The starting design was an 88-residue helical minibinder set against TsaB, the type 1 dimerization subunit of the tRNA (adenosine(37)-N6)-threonylcarbamoyltransferase complex, from the Terrabacteria group. Every structure here was predicted, and every binding outcome was inferred from those predictions rather than measured.

Target sequence: MLLTIDTSAGTAVALVDPAARTVLAERSTEDTRRHAEVVGPFLADVLSIAGVTPAAVTGVVAGMGPGPFTGLRVGIAAARTFAVARSVPFLPVVSHDAVAAAEADGGPLVVLTDARRREVYWSVYAGGSEAAATGRSDRHRASRPLPVRTAGPGLARPDDLDAVLGDAADLRRVTAVTIPAGRLGLLAAERLAVGAPFADDEPLYLRDPDVTMPGAPKRVRS

Starting binder sequence: MDFEELAEELAEAAKSDDIEDVIELIEELMEKAKKSGNSDKSAFFKPAEIVIAFLRSGSPNFLEVFNYFFRLVEDYDDDFFFRFFRRR

A model of the two together, with the target as the first chain:
């Protein structure tokens, strides 16, 4: 089973069966002030609903952001601790990818999440995510194609967003208040199945957590 | 008690389901790290290793200890886990 934790926008926890490609249980809240208080109860809930113990977890999927420092660090720390405590892999995935993957008819789109301080996180996704899945002889069409992020994740003020997006400014925009952790887990299952690389093991804060410097550019490396 | 004595007591507590004894021992580990007077984050690495070893022992109290430990470390130093786990 894959245990999935994302605190980049609210708090979301899911348990996924990677072989069956099913979400066994999911819990989420939009509350952004109590990440550390709800992760533990949500973990207990998803394991109880699935009728399994922590020993059934074979990997821990973490949403790496983008997200505000205070919330995002909680889910990543919980996921690392759980993975080490179970001696299972830590599986980093970009949080916005799950929002893109949850859109059933994948035309090109922009994913937005709240960055606090009158800013938004943004990511741009290509339409027809099937184009990223090769036309090779792989007959496992029940698997969902991985979303193709063509720009971002980035940080922008709303007034600057259109200019930052450029040609993508006219695309459909999806604003998420929570990350669909079940979908995040299904993406990790697909990456394992096809041998695709996972995200970098660096939190995507996109802001200096020690010093707030509005308008100061920062290097995106998470 | 020193860290090794606390680790032995925690290993014994793993054989029982007395979660309050387990939590008290973990609190004692963390207090001892604070009292070392060391602002170096490495002061917490040994207590953290002891708690991780407890969690790996297959205690029936896994989720409660995990939730307590995760929240405790998150309260002390938001950078602690990233440095501890990324180096291991």
């Amino acid at each position: 089973m894959l245990l999935t934790i994302d605190t980049s926008a609210g708090t979301a926890v899911a348990l996924v069966d990677p072989a069956a490609r099913t979400v066994l249980a999911e819990r989420s809240t939009e509350d952004t002030r109590r990440h550390a208080e709800v992760v533990g109860p949500f973990l207990a809930d998803v394991l109880s609903i699935a009728g399994v113990t922590p020993a059934a977890v074979t990997g821990v999927v973490a949403g790496m952001g983008p997200g505000p420092f205070t919330g995002l660090r909680v889910g990543i720390a919980a996921a690392r601790t759980f993975a080490v405590a179970r001696s299972v892999p830590f599986l980093p995935v970009v949080s916005h990818d799950a929002v893109a993957a949850a859109e059933a008819d994948g035309g090109p789109l922009v994913v937005l999440t709240d960055a606090r301080r009158r800013e938004v996180y943004w990511s741009v996704y290509a339409g027809g995510s099937e184009a990223a899945a090769t036309g090779r002889s792989d007959r496992h069409r029940a698997s969902r194609p991985l979303p193709v992020r063509t720009a971002g994740p980035g940080l922008a003020r709303p007034d600057d967003l259109d200019a930052v997006l450029g040609d993508a400014a006219d695309l459909r925009r999806v604003t998420a208040v929570t990350i669909p952790a079940g979908r995040l887990g299904l993406l990790a299952a697909e990456r394992l199945a096809v041998g695709a690389p996972f995200a970098d093991d660096e939190p995507l804060y996109l802001r200096d957590p020690d010093v707030t410097m509005p308008g100061a550019p920062k290097r995106v490396r998470s | 008690m020193d860290f090794e004595e606390l680790a032995e007591e925690l290993a014994e507590a793993a054989k029982s389901d007395d979660i309050e004894d387990v939590i008290e021992l973990i609190e004692e580990l963390m207090e001892k790290a604070k009292k070392s007077g060391n602002s170096d984050k490495s002061a917490f690495f040994k207590p953290a290793e002891i708690v991780i070893a407890f969690l790996r022992s297959g205690s029936p109290n896994f989720l409660e200890v995990f939730n307590y430990f995760f929240r405790l470390v998150e309260d002390y130093d938001d950078d602690f886990f990233f440095r501890f786990f990324r180096r291991r």

The binder's fourth helix laid F62, L63, F66 and F70 along a largely nonpolar, helical surface that included target L43, L47, V74, A77, A78 and F82. From the third helix, binder L55 touched target A85, and binder R56 hydrogen-bonded to target S87 and the backbone of target V84. On the fifth helix, binder F81, F82 and F85 covered the target stretch from R73 to V84. In the tail, binder R86 formed a salt bridge with target E202.

## Trial 1: E49K and A53S

The E49K/A53S variant was compared with the baseline, the best design so far, and its predicted binding was judged about equivalent. Both positions lay on the binder's third helix, and neither held a steady target contact before or after. That may be why a charge reversal and an added hydroxyl were tolerated, although binder F85 lost its contact with target R80. The starting design remained the baseline.

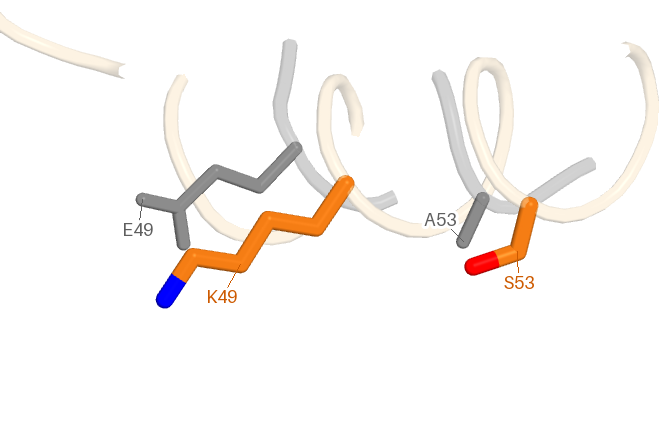
E49K and A53S, with old side chains in gray and new ones in orange; target residues, blue in close-ups, were too distant to draw here. Throughout, dashed lines are the polar contacts of just the one model drawn; the text follows the consensus of the predictions, so the two can differ.

## Trial 2: I26V and S59L

The binder with I26V and S59L was predicted to underperform the baseline by a wide margin. Neither binder I26, on the second helix, nor binder S59, in the loop before the fourth, had steadily touched the target, yet the variant could not be placed with confidence. The contacts did not explain this, and both swaps were dropped.

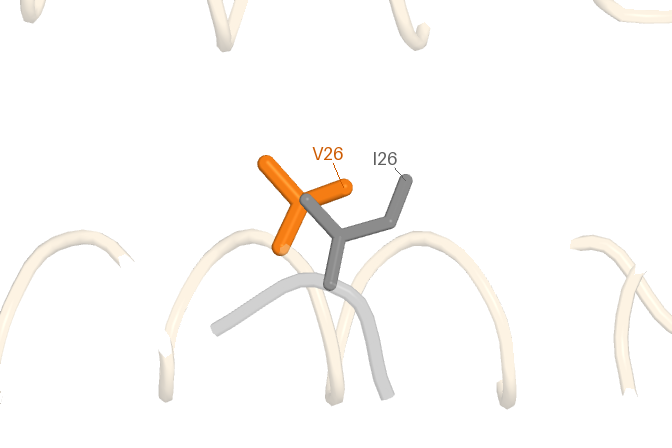
I26V, with no target residue near enough to draw.

## Trial 3: L63H and E74N

For the L63H/E74N variant, modelled binding was far worse. On the fourth helix, binder L63 had nestled against target A44, L47 and P54, while binder E74 only grazed target A36, R73 and V74. No reliable arrangement emerged afterward. A polar histidine may have suited the leucine's nonpolar patch poorly, but its effect could not be separated from the asparagine's. Neither was kept.

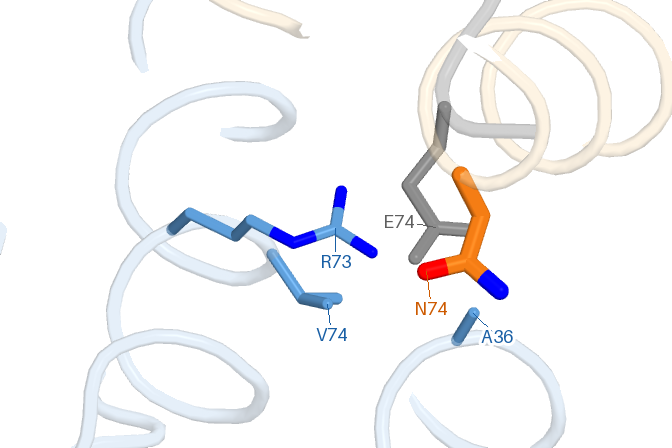
E74N, overlaid on the baseline pose beside target A36, R73 and V74.

## Trial 4: L63P and F70I

With L63P and F70I swapped in, the design ended up a much weaker predicted binder. Binder F70 had rested among target A36, V74, A77 and A78, small side chains that leave room for a broad ring. Isoleucine may have covered less of that surface, while proline in place of binder L63 could have distorted the fourth helix. The variant's position was uncertain, and the baseline stood.

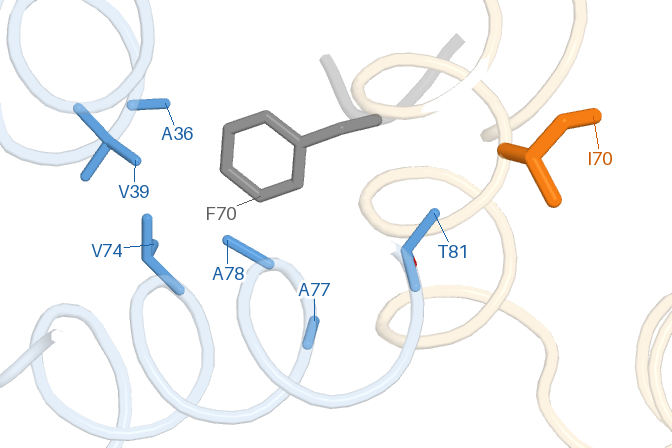
F70I, overlaid on the baseline pose among target A36, V39, V74, A77, A78 and T81.

## Trial 5: R56N and F70A

Summed up briefly, the prediction for R56N with F70A was much worse. The variant had no dependable placement from which to read contacts. Asparagine was probably too short to reproduce binder R56's hydrogen bonds to target V84 and S87, and alanine removed binder F70's ring entirely. Either loss could have mattered, and both swaps were discarded.

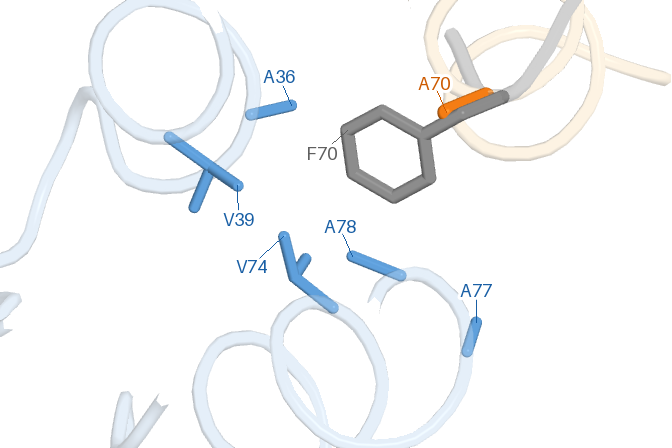
F70A, overlaid on the baseline pose near target A36, V39, V74, A77 and A78.

## Trial 6: F66Y and R71P

The model indicated that F66Y with R71P greatly weakened the interface. Binder F66 had sat centrally against target L43, A78, T81 and F82, whereas binder R71 only brushed target A36 and E37. Tyrosine may have buried a hydroxyl without a partner, and proline, which lacks a backbone NH, may have broken the fourth helix. No convincing complex emerged, and the baseline was unchanged.

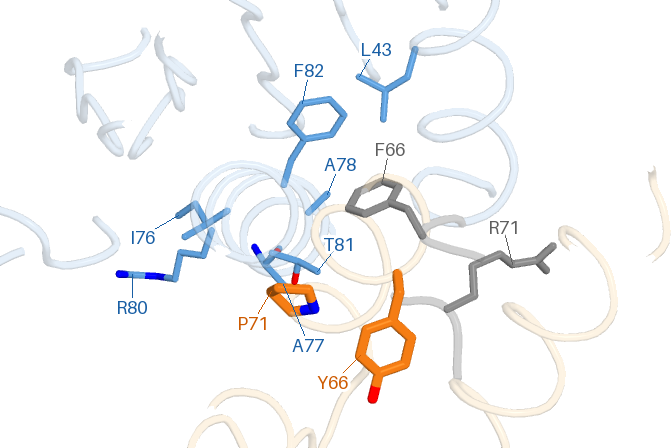
F66Y and R71P, overlaid on the baseline pose with target residues including L43, A78, T81 and F82.

## Trial 7: F66M and R86D

The F66M/R86D variant was set against the baseline, and its predicted binding was judged far worse. Methionine replaced binder F66's rigid ring with a flexible chain. In the tail, aspartate put a negative charge where binder R86 had paired with target E202. Looser packing and repulsion were both plausible, but the pose was too uncertain to show either. Neither swap went forward.

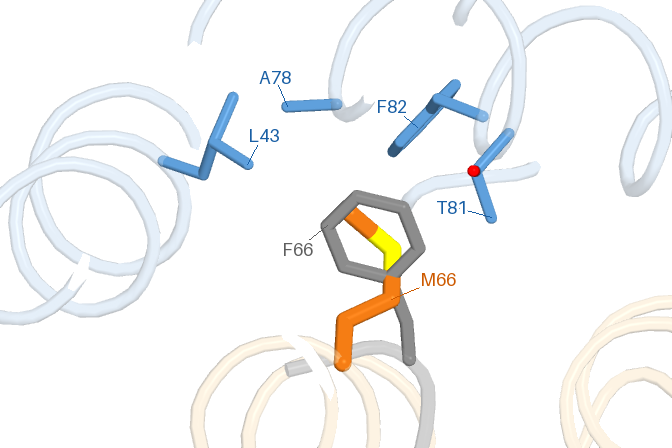
F66M beside target L43, A78, T81 and F82.

## Trial 8: L55I and E74K

The binder with L55I and E74K fell far short of the baseline in predicted binding. Binder L55 had leaned on target A85, and isoleucine's branching near the backbone may have altered that fit. Lysine at binder position 74 would have brought a positive charge near target R73. With no trustworthy placement, both explanations stayed tentative, and the pair was set aside.

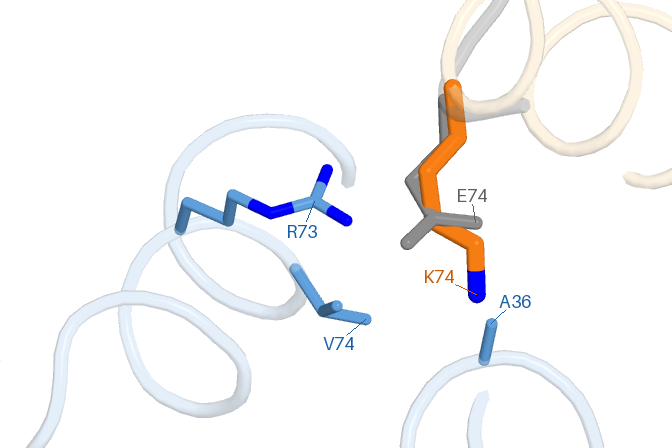
E74K, overlaid on the baseline pose next to target A36, R73 and V74.

## Trial 9: F62Y and R86H

For the F62Y/R86H variant, the computed interface was much poorer. Binder F62, early in the fourth helix, had fitted among target P54, F82, A85 and R86, where an extra hydroxyl may have lacked room. A mostly uncharged histidine was also unlikely to preserve the tail's salt bridge to target E202. The variant found no clear seat, and the baseline stayed.

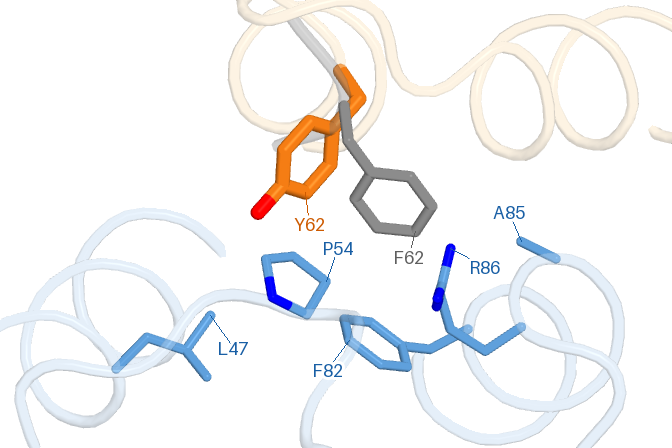
F62Y among target L47, P54, F82, A85 and R86.

## Trial 10: F62K and L63P

Swapping in F62K and L63P left a binder expected to be far weaker. These fourth-helix neighbors had together covered the patch around target L47, P54 and F82. A charge on that nonpolar surface and a proline in the helix were both likely liabilities. The new contacts could not be established, and the swaps were dropped.

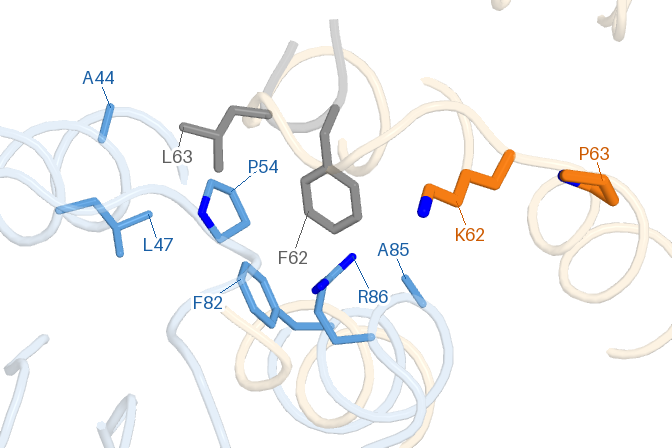
F62K and L63P, overlaid on the baseline pose with target A44, L47, P54, F82, A85 and R86.

## Trial 11: E74L and D78P

In short, the prediction for E74L with D78P was far better. Binder E74 had only skimmed the target, but the new leucine settled against target V74, a nonpolar match. In the following loop, binder D78 had scarcely reached target R73, whereas the proline lay against it.

Elsewhere, binder D79 gained a salt bridge with target R73, binder N67 gained a hydrogen bond to the backbone of target G40, and binder F69 lost contact with target T81. Proline may have stiffened the loop and positioned the neighboring aspartate, though neither swap was tested alone. Both were carried into the new baseline.

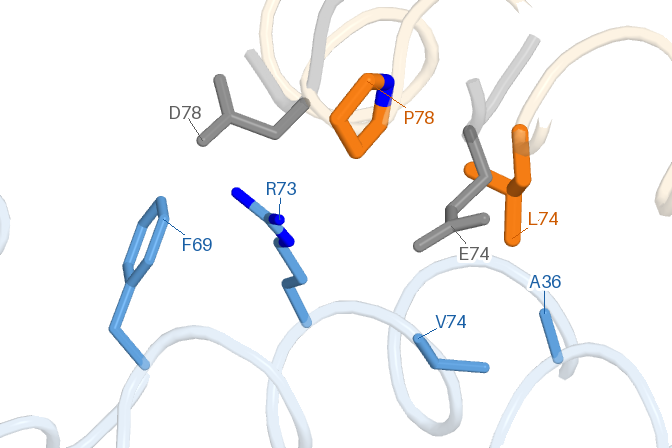
E74L and D78P with target A36, F69, R73 and V74.

## Trial 12: F66M and F81L

According to the model, F66M with F81L sharply weakened the interface relative to the new baseline. Binder M66 still reached target T81 and F82 but lost target L43 and A78. On the fifth helix, binder L81 kept target A77 but lost target T81. New contacts from binder L63 to target P54 and binder F70 to target V39 apparently did not compensate. Nonpolar character alone seemed insufficient to replace both rings, and neither swap was kept.

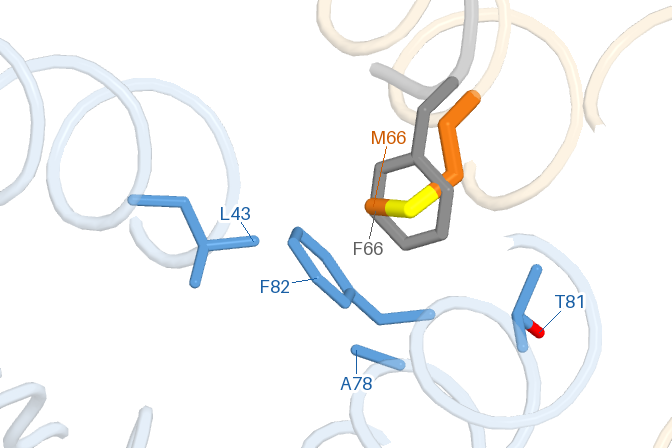
F66M against target L43, A78, T81 and F82.

## Trial 13: F70V and R71E

The F70V/R71E variant was weighed against the baseline, and its computed binding was judged far worse. In this baseline, binder R71 lay against target A36 and E37 and formed a salt bridge with the latter, so glutamate probably introduced repulsion. Valine, like isoleucine and alanine earlier, may have been too small to replace binder F70 over target V74, A77 and A78. The binding mode was unresolved, and the baseline held.

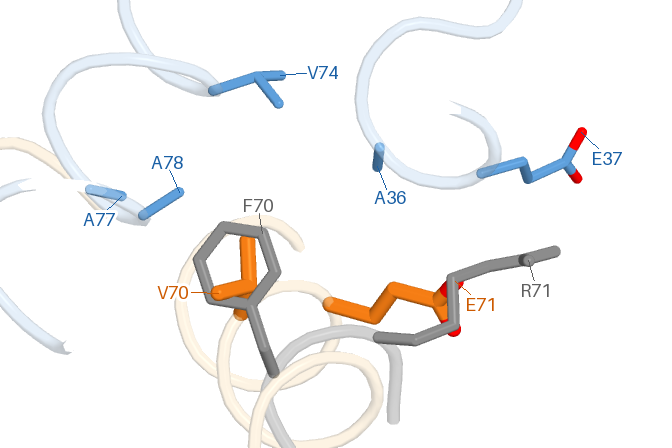
F70V and R71E with target A36, E37, V74, A77 and A78.

## Trial 14: R71W and L74Y

The binder with R71W and L74Y was predicted to trail the baseline badly. Tryptophan removed the charge facing target E37, and tyrosine put a larger, more polar group where leucine had met target V74. Two bulky rings one helical turn apart may have crowded this end of the interface, though no reliable pose was available to confirm it. Both were discarded.

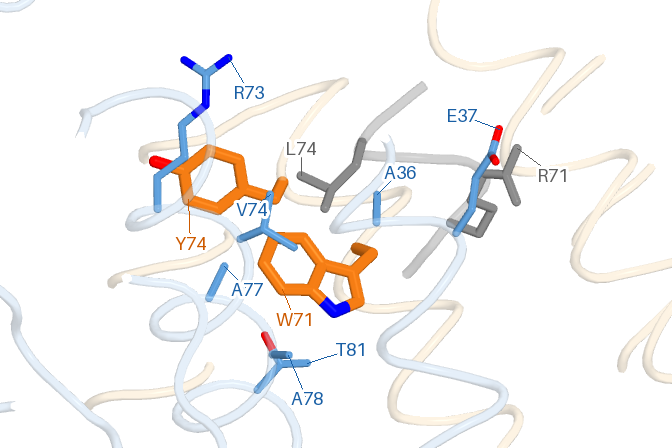
R71W and L74Y, overlaid on the baseline pose with target residues including A36, E37, R73 and V74.

## Trial 15: E49K and R71K

For the E49K/R71K variant, predicted binding was better. Binder position 49 again made no steady target contact with either side chain. Binder K71 stayed against target A36 and E37, but without the arginine's salt bridge.

In the tail, binder R87 gained a salt bridge with target D201 and came to rest against target R80, despite the two arginines' like charges. Contacts from binder P78 to target R73 and binder F82 to target P203 were lost. The contacts at the swapped positions did not explain the gain, although the tail's new interactions may have contributed. Both swaps were carried forward.

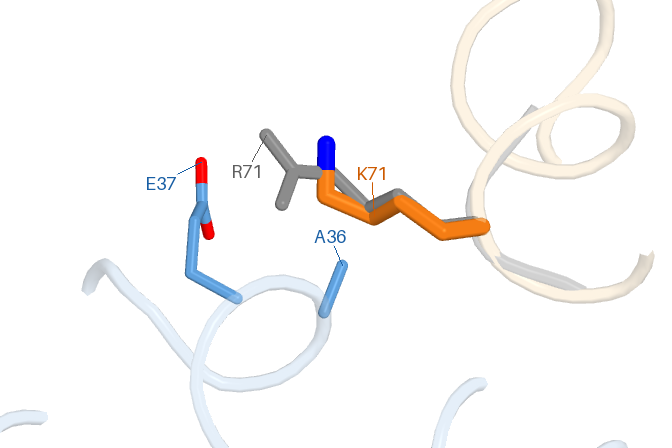
R71K beside target A36 and E37.

## The resulting design

The best design overall carried E49K, R71K, E74L and D78P. It was predicted to bind far better than the start, and its interface was modelled with confidence.

Final binder sequence: MDFEELAEELAEAAKSDDIEDVIELIEELMEKAKKSGNSDKSAFFKPAKIVIAFLRSGSPNFLEVFNYFFKLVLDYDPDFFFRFFRRR

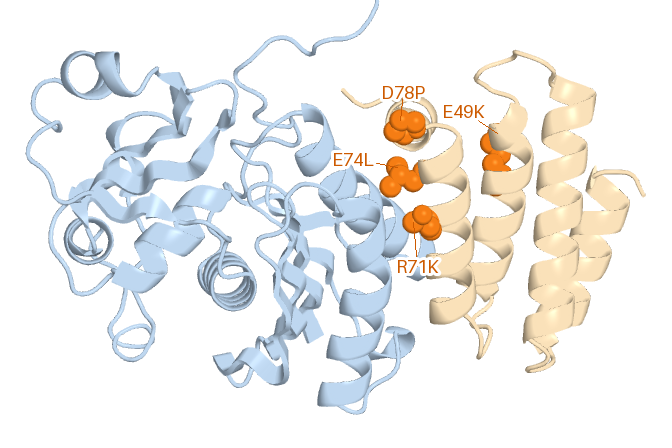
The whole final complex, with the target in pale blue, the binder in pale orange and the side chains changed from the start as orange spheres.

## What the predictions favored

The predictions favored a nonpolar ridge on the binder's fourth helix: phenylalanines at 62, 66 and 70 and leucine at 63, extended by a leucine at 74 that met target V74. Binder L55 and the long hydrogen-bond donor R56 held one flank, around target V84, A85 and S87. The rings of binder F81, F82 and F85 lay along the target helix running from R73 to V84.

Polar contacts bordered this core. Binder N67 bonded to the backbone of target G40, a lysine or arginine at binder position 71 faced target E37, and binder D79, following a loop proline, paired with target R73. In the tail, binder R87 paired with target D201, and binder R88 made backbone hydrogen bonds to target R73 and Y205.

The predictions argued against shrinking the core rings, adding polarity or charge to the ridge, placing proline within the fourth helix, or loading binder positions 71 and 74 with bulky aromatics. Because swaps always came in pairs, these preferences were inferred from combinations rather than established one residue at a time.